Mutational analysis of a minibinder against a NifU C-terminal domain protein

The site posed a mixed chemical problem: a binder had to cover a helical surface of leucine, alanine and glycine while accommodating the charged side chains around it. The target was a NIF system FeS cluster assembly NifU C-terminal domain-containing protein from Pseudonocardiaceae. All structures, and all gains, losses and neutral effects, were computed rather than measured.

Target sequence: MTPAAGARLGTLLATLLAGEHRRPAEELVRQLTDLYGDGLTRVVAALREHAPDLLDAIAADDVVTDLLVLHDLHPFGVAERVRLALERVGGDAGYLGLDGGVARVWLGGGCSGVPQSVVEAAVRDAAPEVTGVEFVTAFYQIGVGPPAGRAS

Starting 63-residue binder: RLAILMRAKRLARTSKDEEEIIRFFRENLSPEESETMSALLKEGVSSEIIYVLFFLLMQSQPQ

In silico complex, binder last:
Amino acid sequence: MTPAAGARLGTLLATLLAGEHRRPAEELVRQLTDLYGDGLTRVVAALREHAPDLLDAIAADDVVTDLLVLHDLHPFGVAERVRLALERVGGDAGYLGLDGGVARVWLGGGCSGVPQSVVEAAVRDAAPEVTGVEFVTAFYQIGVGPPAGRAS
Amino acid sequence: RLAILMRAKRLARTSKDEEEIIRFFRENLSPEESETMSALLKEGVSSEIIYVLFFLLMQSQPQ
């Protein structure tokens, strides 16, 4: 249902935006997103107070994730966003933590083939609040790299 | 998915380079959707609304 609903809404919105009623259509969308964003803010706040593990679980749903991101309410912190970015880049890399705004990234001891500059760009793109990226080689790990291929 | 949506939001907020945005549409939407989005962008639809439309179109794709 949701994919079909998204397609219908997208088509309707695109049609209105291309026509003579562009300005009212833009205002309607703005007002509706503000209205539902206020509602979602209240829902997220209640979940954070009373059931934070449940919030994390429902935020993993693709549809819910998209809505929360739309309204700047996604509970994913820097760690999850960085981990997802590292999976997109490929190679053998993992997130170790954030220290004073600097994201620490483990790189496999092998030949991932991915330059550190590419990894840093991906991390900064996914987590704009980080101020820098520090790389730690696999040689400093317990000899076990992060699990690869875990994400979809 | 999450990274794509967050990148889209960042692009909508900074809106400096129309060609960068059009290229982003081509990478993440069907050709028909990308053409529609690009046309609306060129016609002056606000980047806030362009992002909402992108969000809706991403909902229609296989997850």

Each mutant was compared with its parent, the best design up to that point, and replaced it only if predicted to bind better. All mutations were in the binder.

(1) Q61→N shortened a loop residue that had no steady target contact. The predicted hold on the target stayed as it was, and the parent was kept. N61 also lacked a steady partner, which probably explained the indifference.

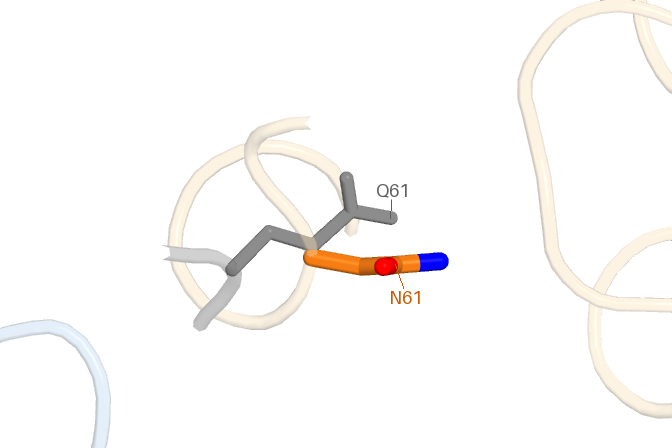
Q61→N, with the old side chain gray and the new one orange; target residues, blue in close-ups, are too distant to be drawn here. Only one of the repeated predictions is pictured each time, with dashes for its possible hydrogen bonds; some don't hold up in repeat predictions, and the text doesn't count them.

(2) S46→E/L56→F altered a loop serine whose backbone hydrogen-bonded to target E26 and a helix 4 leucine resting on target L9 and G10. According to the model, the pair likely had no effect on binding, and it was set aside. E46 formed a salt bridge with target R30 but lay near the like charge of E26, possibly offsetting the gain. F56 additionally reached target M1 and L13.

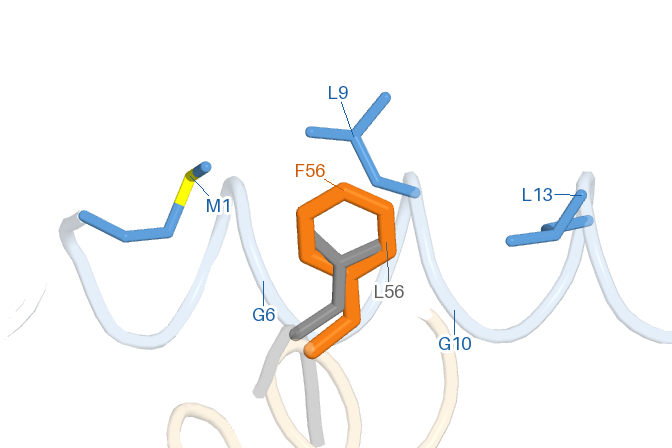
L56→F with target M1, G6, L9, G10 and L13.

(3) S46→E/E48→D combined the same loop mutation, beside target E26, with shortening of a helix 4 glutamate paired with target R30. This binder was predicted to bind more strongly and became the parent. Both acids formed salt bridges with R30, which binder I49 now also touched. Two carboxylates may have positioned the arginine better, although neither mutation was tested alone.

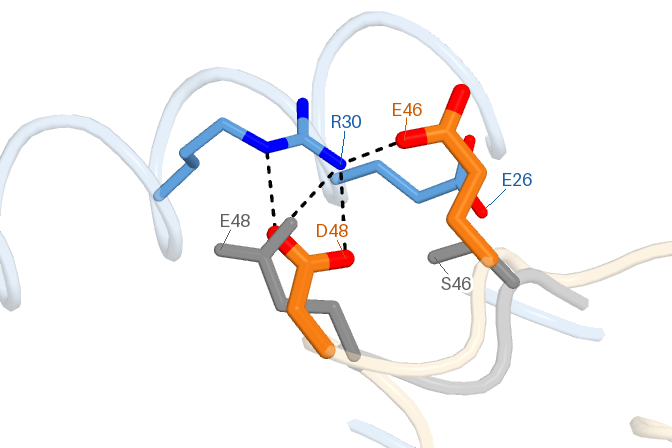
S46→E/E48→D with target E26 and R30.

(4) S60→L enlarged a helix 4 residue lying against target A7. Predicted binding was impaired, and serine was retained. L60 touched target G6 as well as A7, so added contact did not help; leucine may have been too bulky so close to the target helix.

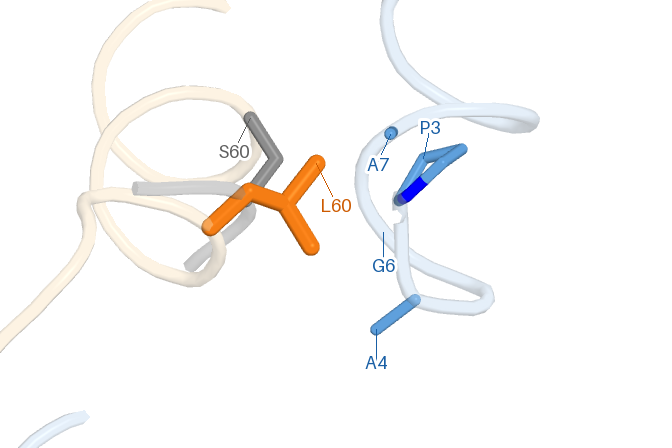
S60→L with target P3, A4, G6 and A7, the parent superimposed on the mutant's pose.

(5) I49→Q/Y51→F changed two helix 4 residues, the first nestled among target L17, E26, V29 and R30, the second against target L70. The pair made the binder bind far worse in the model and was discarded. No reliable binding arrangement emerged. A polar amide in place of the well-packed isoleucine was a plausible cause, but loss of the tyrosine hydroxyl could not be excluded.

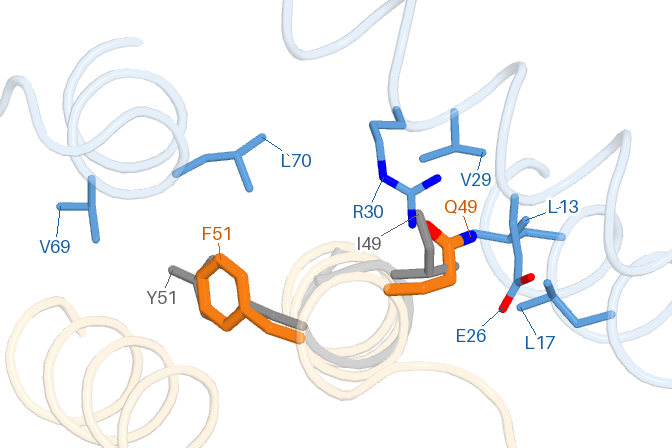
I49→Q/Y51→F superimposed on the parent's pose, with target L17, E26, V29, R30 and L70.

(6) R13→K exchanged a helix 1 cation that formed a salt bridge with target D72. The computed hold was about the same, and arginine stayed. K13 preserved the bridge, suggesting that either positive side chain sufficed.

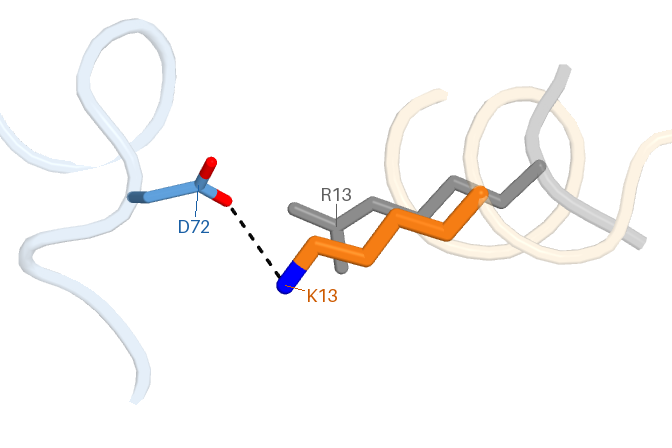
R13→K with target D72.

(7) Q59→I removed a helix 4 amide that touched and hydrogen-bonded to target D66. The model indicated that this likely enhanced binding, and the mutation was carried forward. I59 lost the hydrogen bond but lay against both D66 and target G6, which binder S60 now also reached. Nonpolar cover over the glycine apparently outweighed the polar bond.

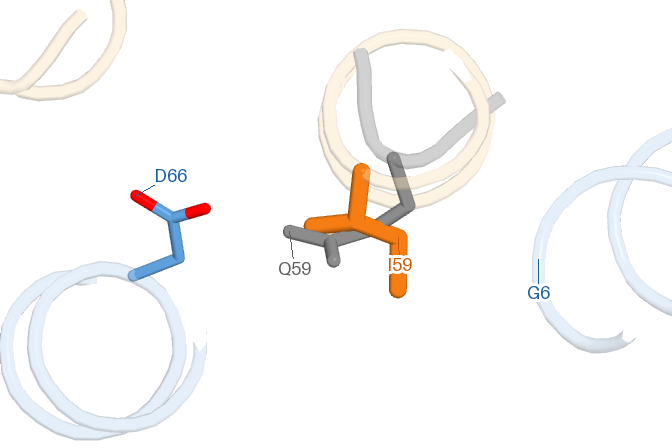
Q59→I with target G6 and D66, the parent superimposed on the mutant's pose.

(8) L57→F was evaluated at a helix 4 position without a persistent target contact. The mutant was expected to bind more strongly than the parent and replaced it. F57 settled on target G10. Because glycine has no side chain, the larger ring probably filled space that leucine had left open.

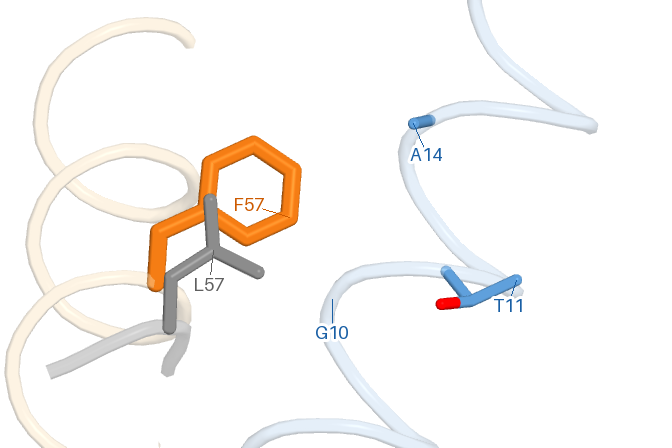
L57→F with target G10, T11 and A14.

(9) A3→I/R10→L altered helix 1, where alanine grazed target L84 and E87 and arginine lay against the like-charged target R88. Modelled binding was preserved, and neither mutation was adopted. I3 only brushed target R81, and L10 had no steady contact. Relief of repulsion may have been balanced by lost packing.

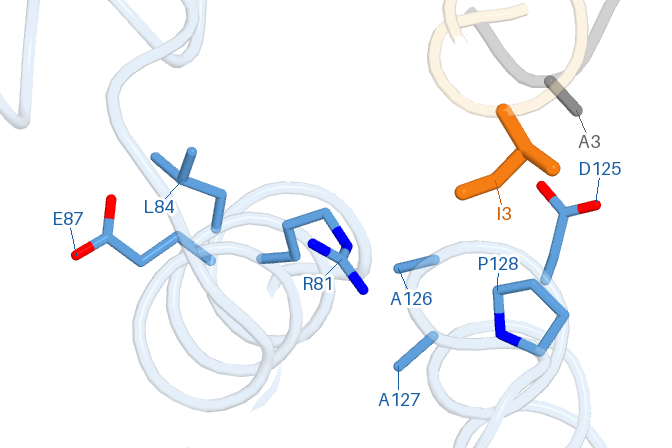
A3→I with target R81, L84, E87 and D125 to P128.

(10) I59→Q restored glutamine where isoleucine now touched target M1, G6 and D66. The reversal made the binder bind worse in the prediction, so isoleucine remained. The hydrogen bond to D66 returned, but binder residues 59 and 60 both lost G6, supporting the interpretation of mutant 7.

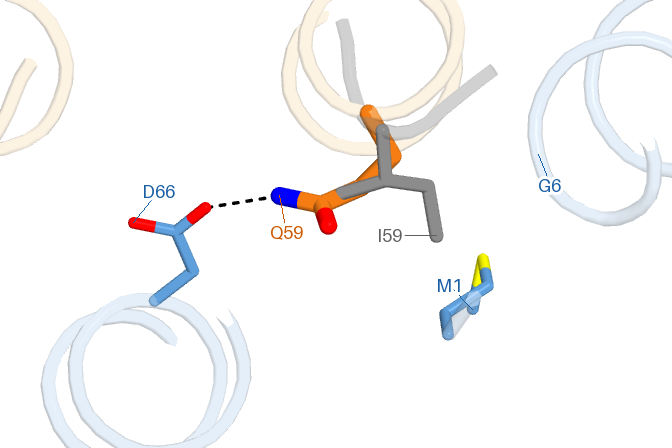
I59→Q with target M1, G6 and D66.

(11) L2→I moved the branch point of a helix 1 side chain lying on target T65, V69 and F76. The predicted hold was tighter, and the mutant became the parent. I2 kept T65 and F76 and gained no partner, so the contacts did not explain the improvement.

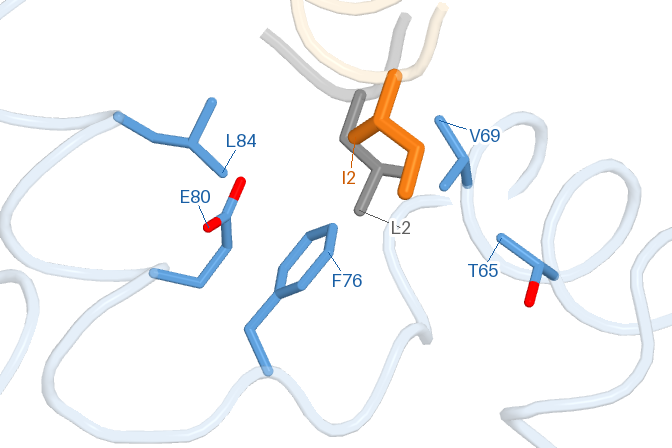
L2→I with target T65, V69, F76, E80 and L84.

(12) R10→D/E46→L/L56→F/F57→G changed an arginine touching target R88 and the backbone of E87, the glutamate paired with target R30, and two residues covering target G10. In the model, the set likely diminished binding greatly, and it was rejected. The binder could not be placed with confidence. Losing a salt bridge, or trading a ring for helix-destabilizing glycine, could have contributed, but the effects were not separable.

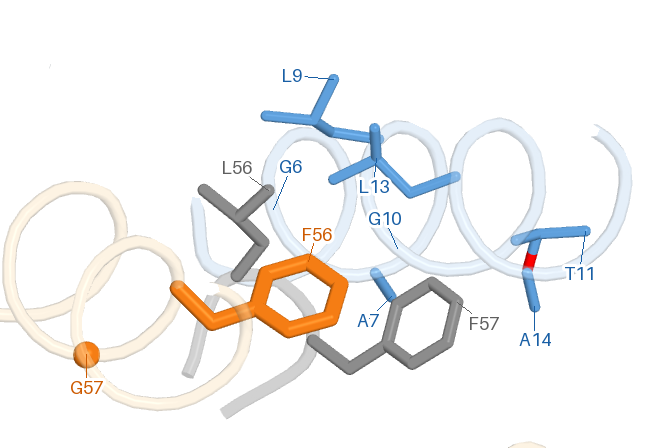
L56→F/F57→G with target G6, L9, G10, L13 and A14.

(13) L56→F was evaluated alone, replacing the leucine on target L9 and G10. This binder was computed to bind about as strongly as the parent, which was kept. The ring again added target M1 and L13, suggesting room for bulk but little reward for it.

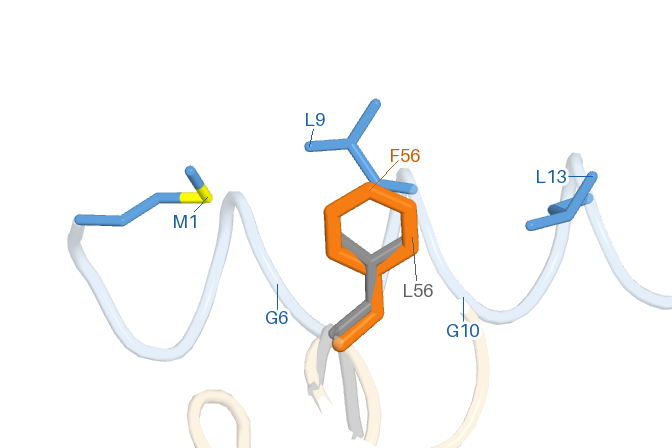
L56→F with target M1, G6, L9, G10 and L13.

(14) I59→M/P62→W replaced the isoleucine on target G6 and D66 and a loop proline that skimmed target P3. Predicted binding was severely impaired, and both mutations were dropped. M59 lay on target T2 instead, W62 scarcely reached D66, and binder S60 lost G6. Uncovering the glycine may again have been costly, although the tryptophan could have shared responsibility.

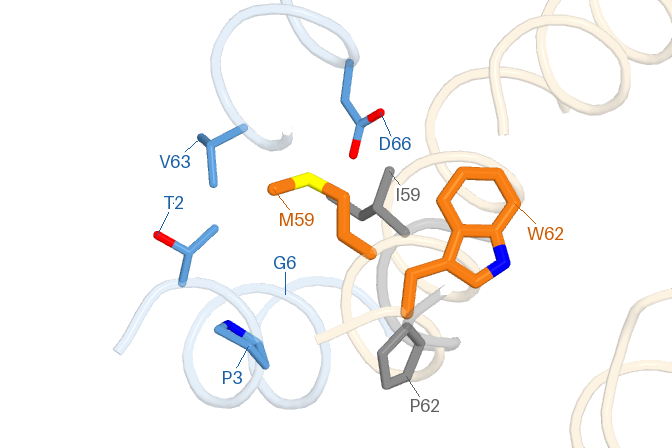
I59→M/P62→W with target T2, P3, G6, V63 and D66.

(15) E43→D shortened a helix 3 acid that held target R22 by a salt bridge and a backbone hydrogen bond. The binder was predicted to bind no differently, and the parent stood. D43 kept both interactions, so side-chain length seemed unimportant here.

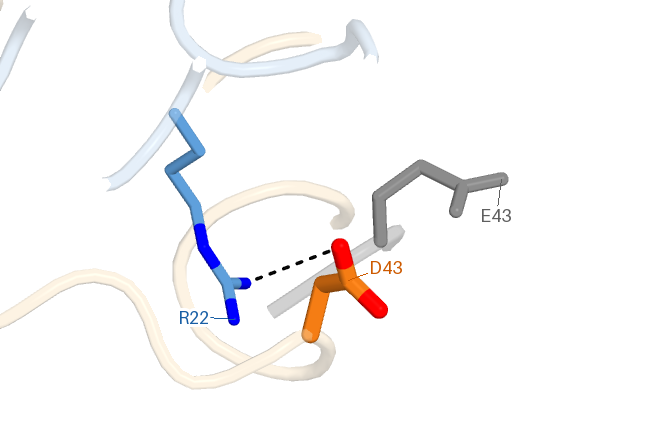
E43→D with target R22.

(16) M58→Y placed a ring at a helix 4 position with no lasting target contact. The modelled hold was looser, and methionine was retained. Y58 found no steady partner either. Binder S60 gained hydrogen bonds to the backbone of target P3 and A7, while I59 lost target G6 and R10 lost target R88, suggesting an unfavorable shift in how the binder sat.

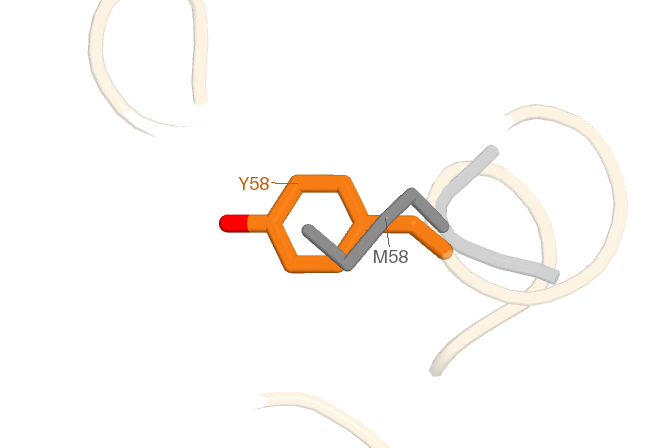
M58→Y, with no target residue near enough to be drawn.

(17) A12→I/E43→D/V52→I/L56→F changed a helix 1 alanine without steady contact, the acid paired with target R22, a helix 4 valine on target V29, and the leucine on target L9 and G10. Predicted binding was improved, and all four were adopted. I52 added target T33, F56 added target L13, D43 kept its interactions and I12 remained unengaged. Binder R7 also gained a salt bridge with target D125. Because E43→D and L56→F had each been neutral alone, the gain probably came from V52→I, A12→I or the combination.

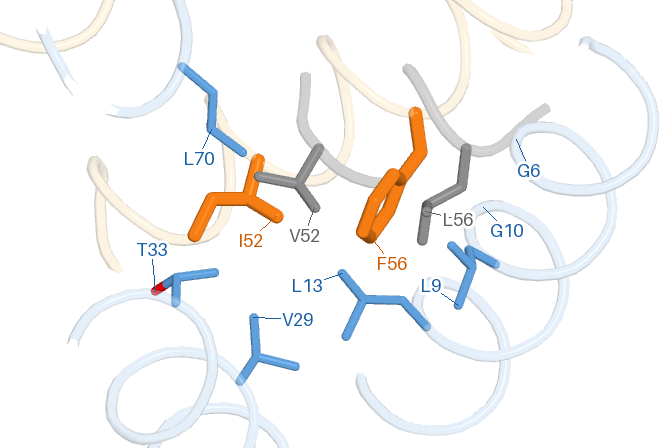
V52→I/L56→F with target L9, G10, L13, V29 and T33.

Mutant 17 was the best design overall and was predicted to bind far better than the start, with a confidently modelled interface. It carried L2→I/A12→I/E43→D/S46→E/E48→D/V52→I/L56→F/L57→F/Q59→I.

Final sequence: RIAILMRAKRLIRTSKDEEEIIRFFRENLSPEESETMSALLKDGVESDIIYILFFFFMISQPQ

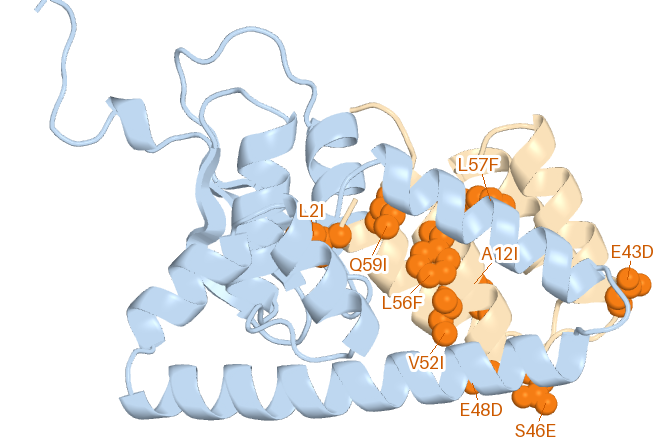
The final complex, with the target pale blue, the binder pale orange and side chains differing from the start as orange spheres.

The predictions favored a binder whose helix 4 presented a broad nonpolar face: I49 and I52 against target V29, L53 and F57 over target G10, Y51 and F55 on target L70, and I59 over target G6. Covering the two glycines gave the clearest single-mutation gains, while position 56 accepted leucine or phenylalanine. On helix 1, isoleucine was preferred to leucine at position 2. Complementary charges lined the rim, with binder acids at 43, 46 and 48 meeting target R22 and R30, and binder R1, R7 and K9 meeting target D66, D125 and D72, respectively. The predictions disfavored glutamine at 59 and added bulk at 58 or 60. The largest losses accompanied combinations that replaced binder I49, F57 or I59, and extra contacts alone were no guarantee of improvement.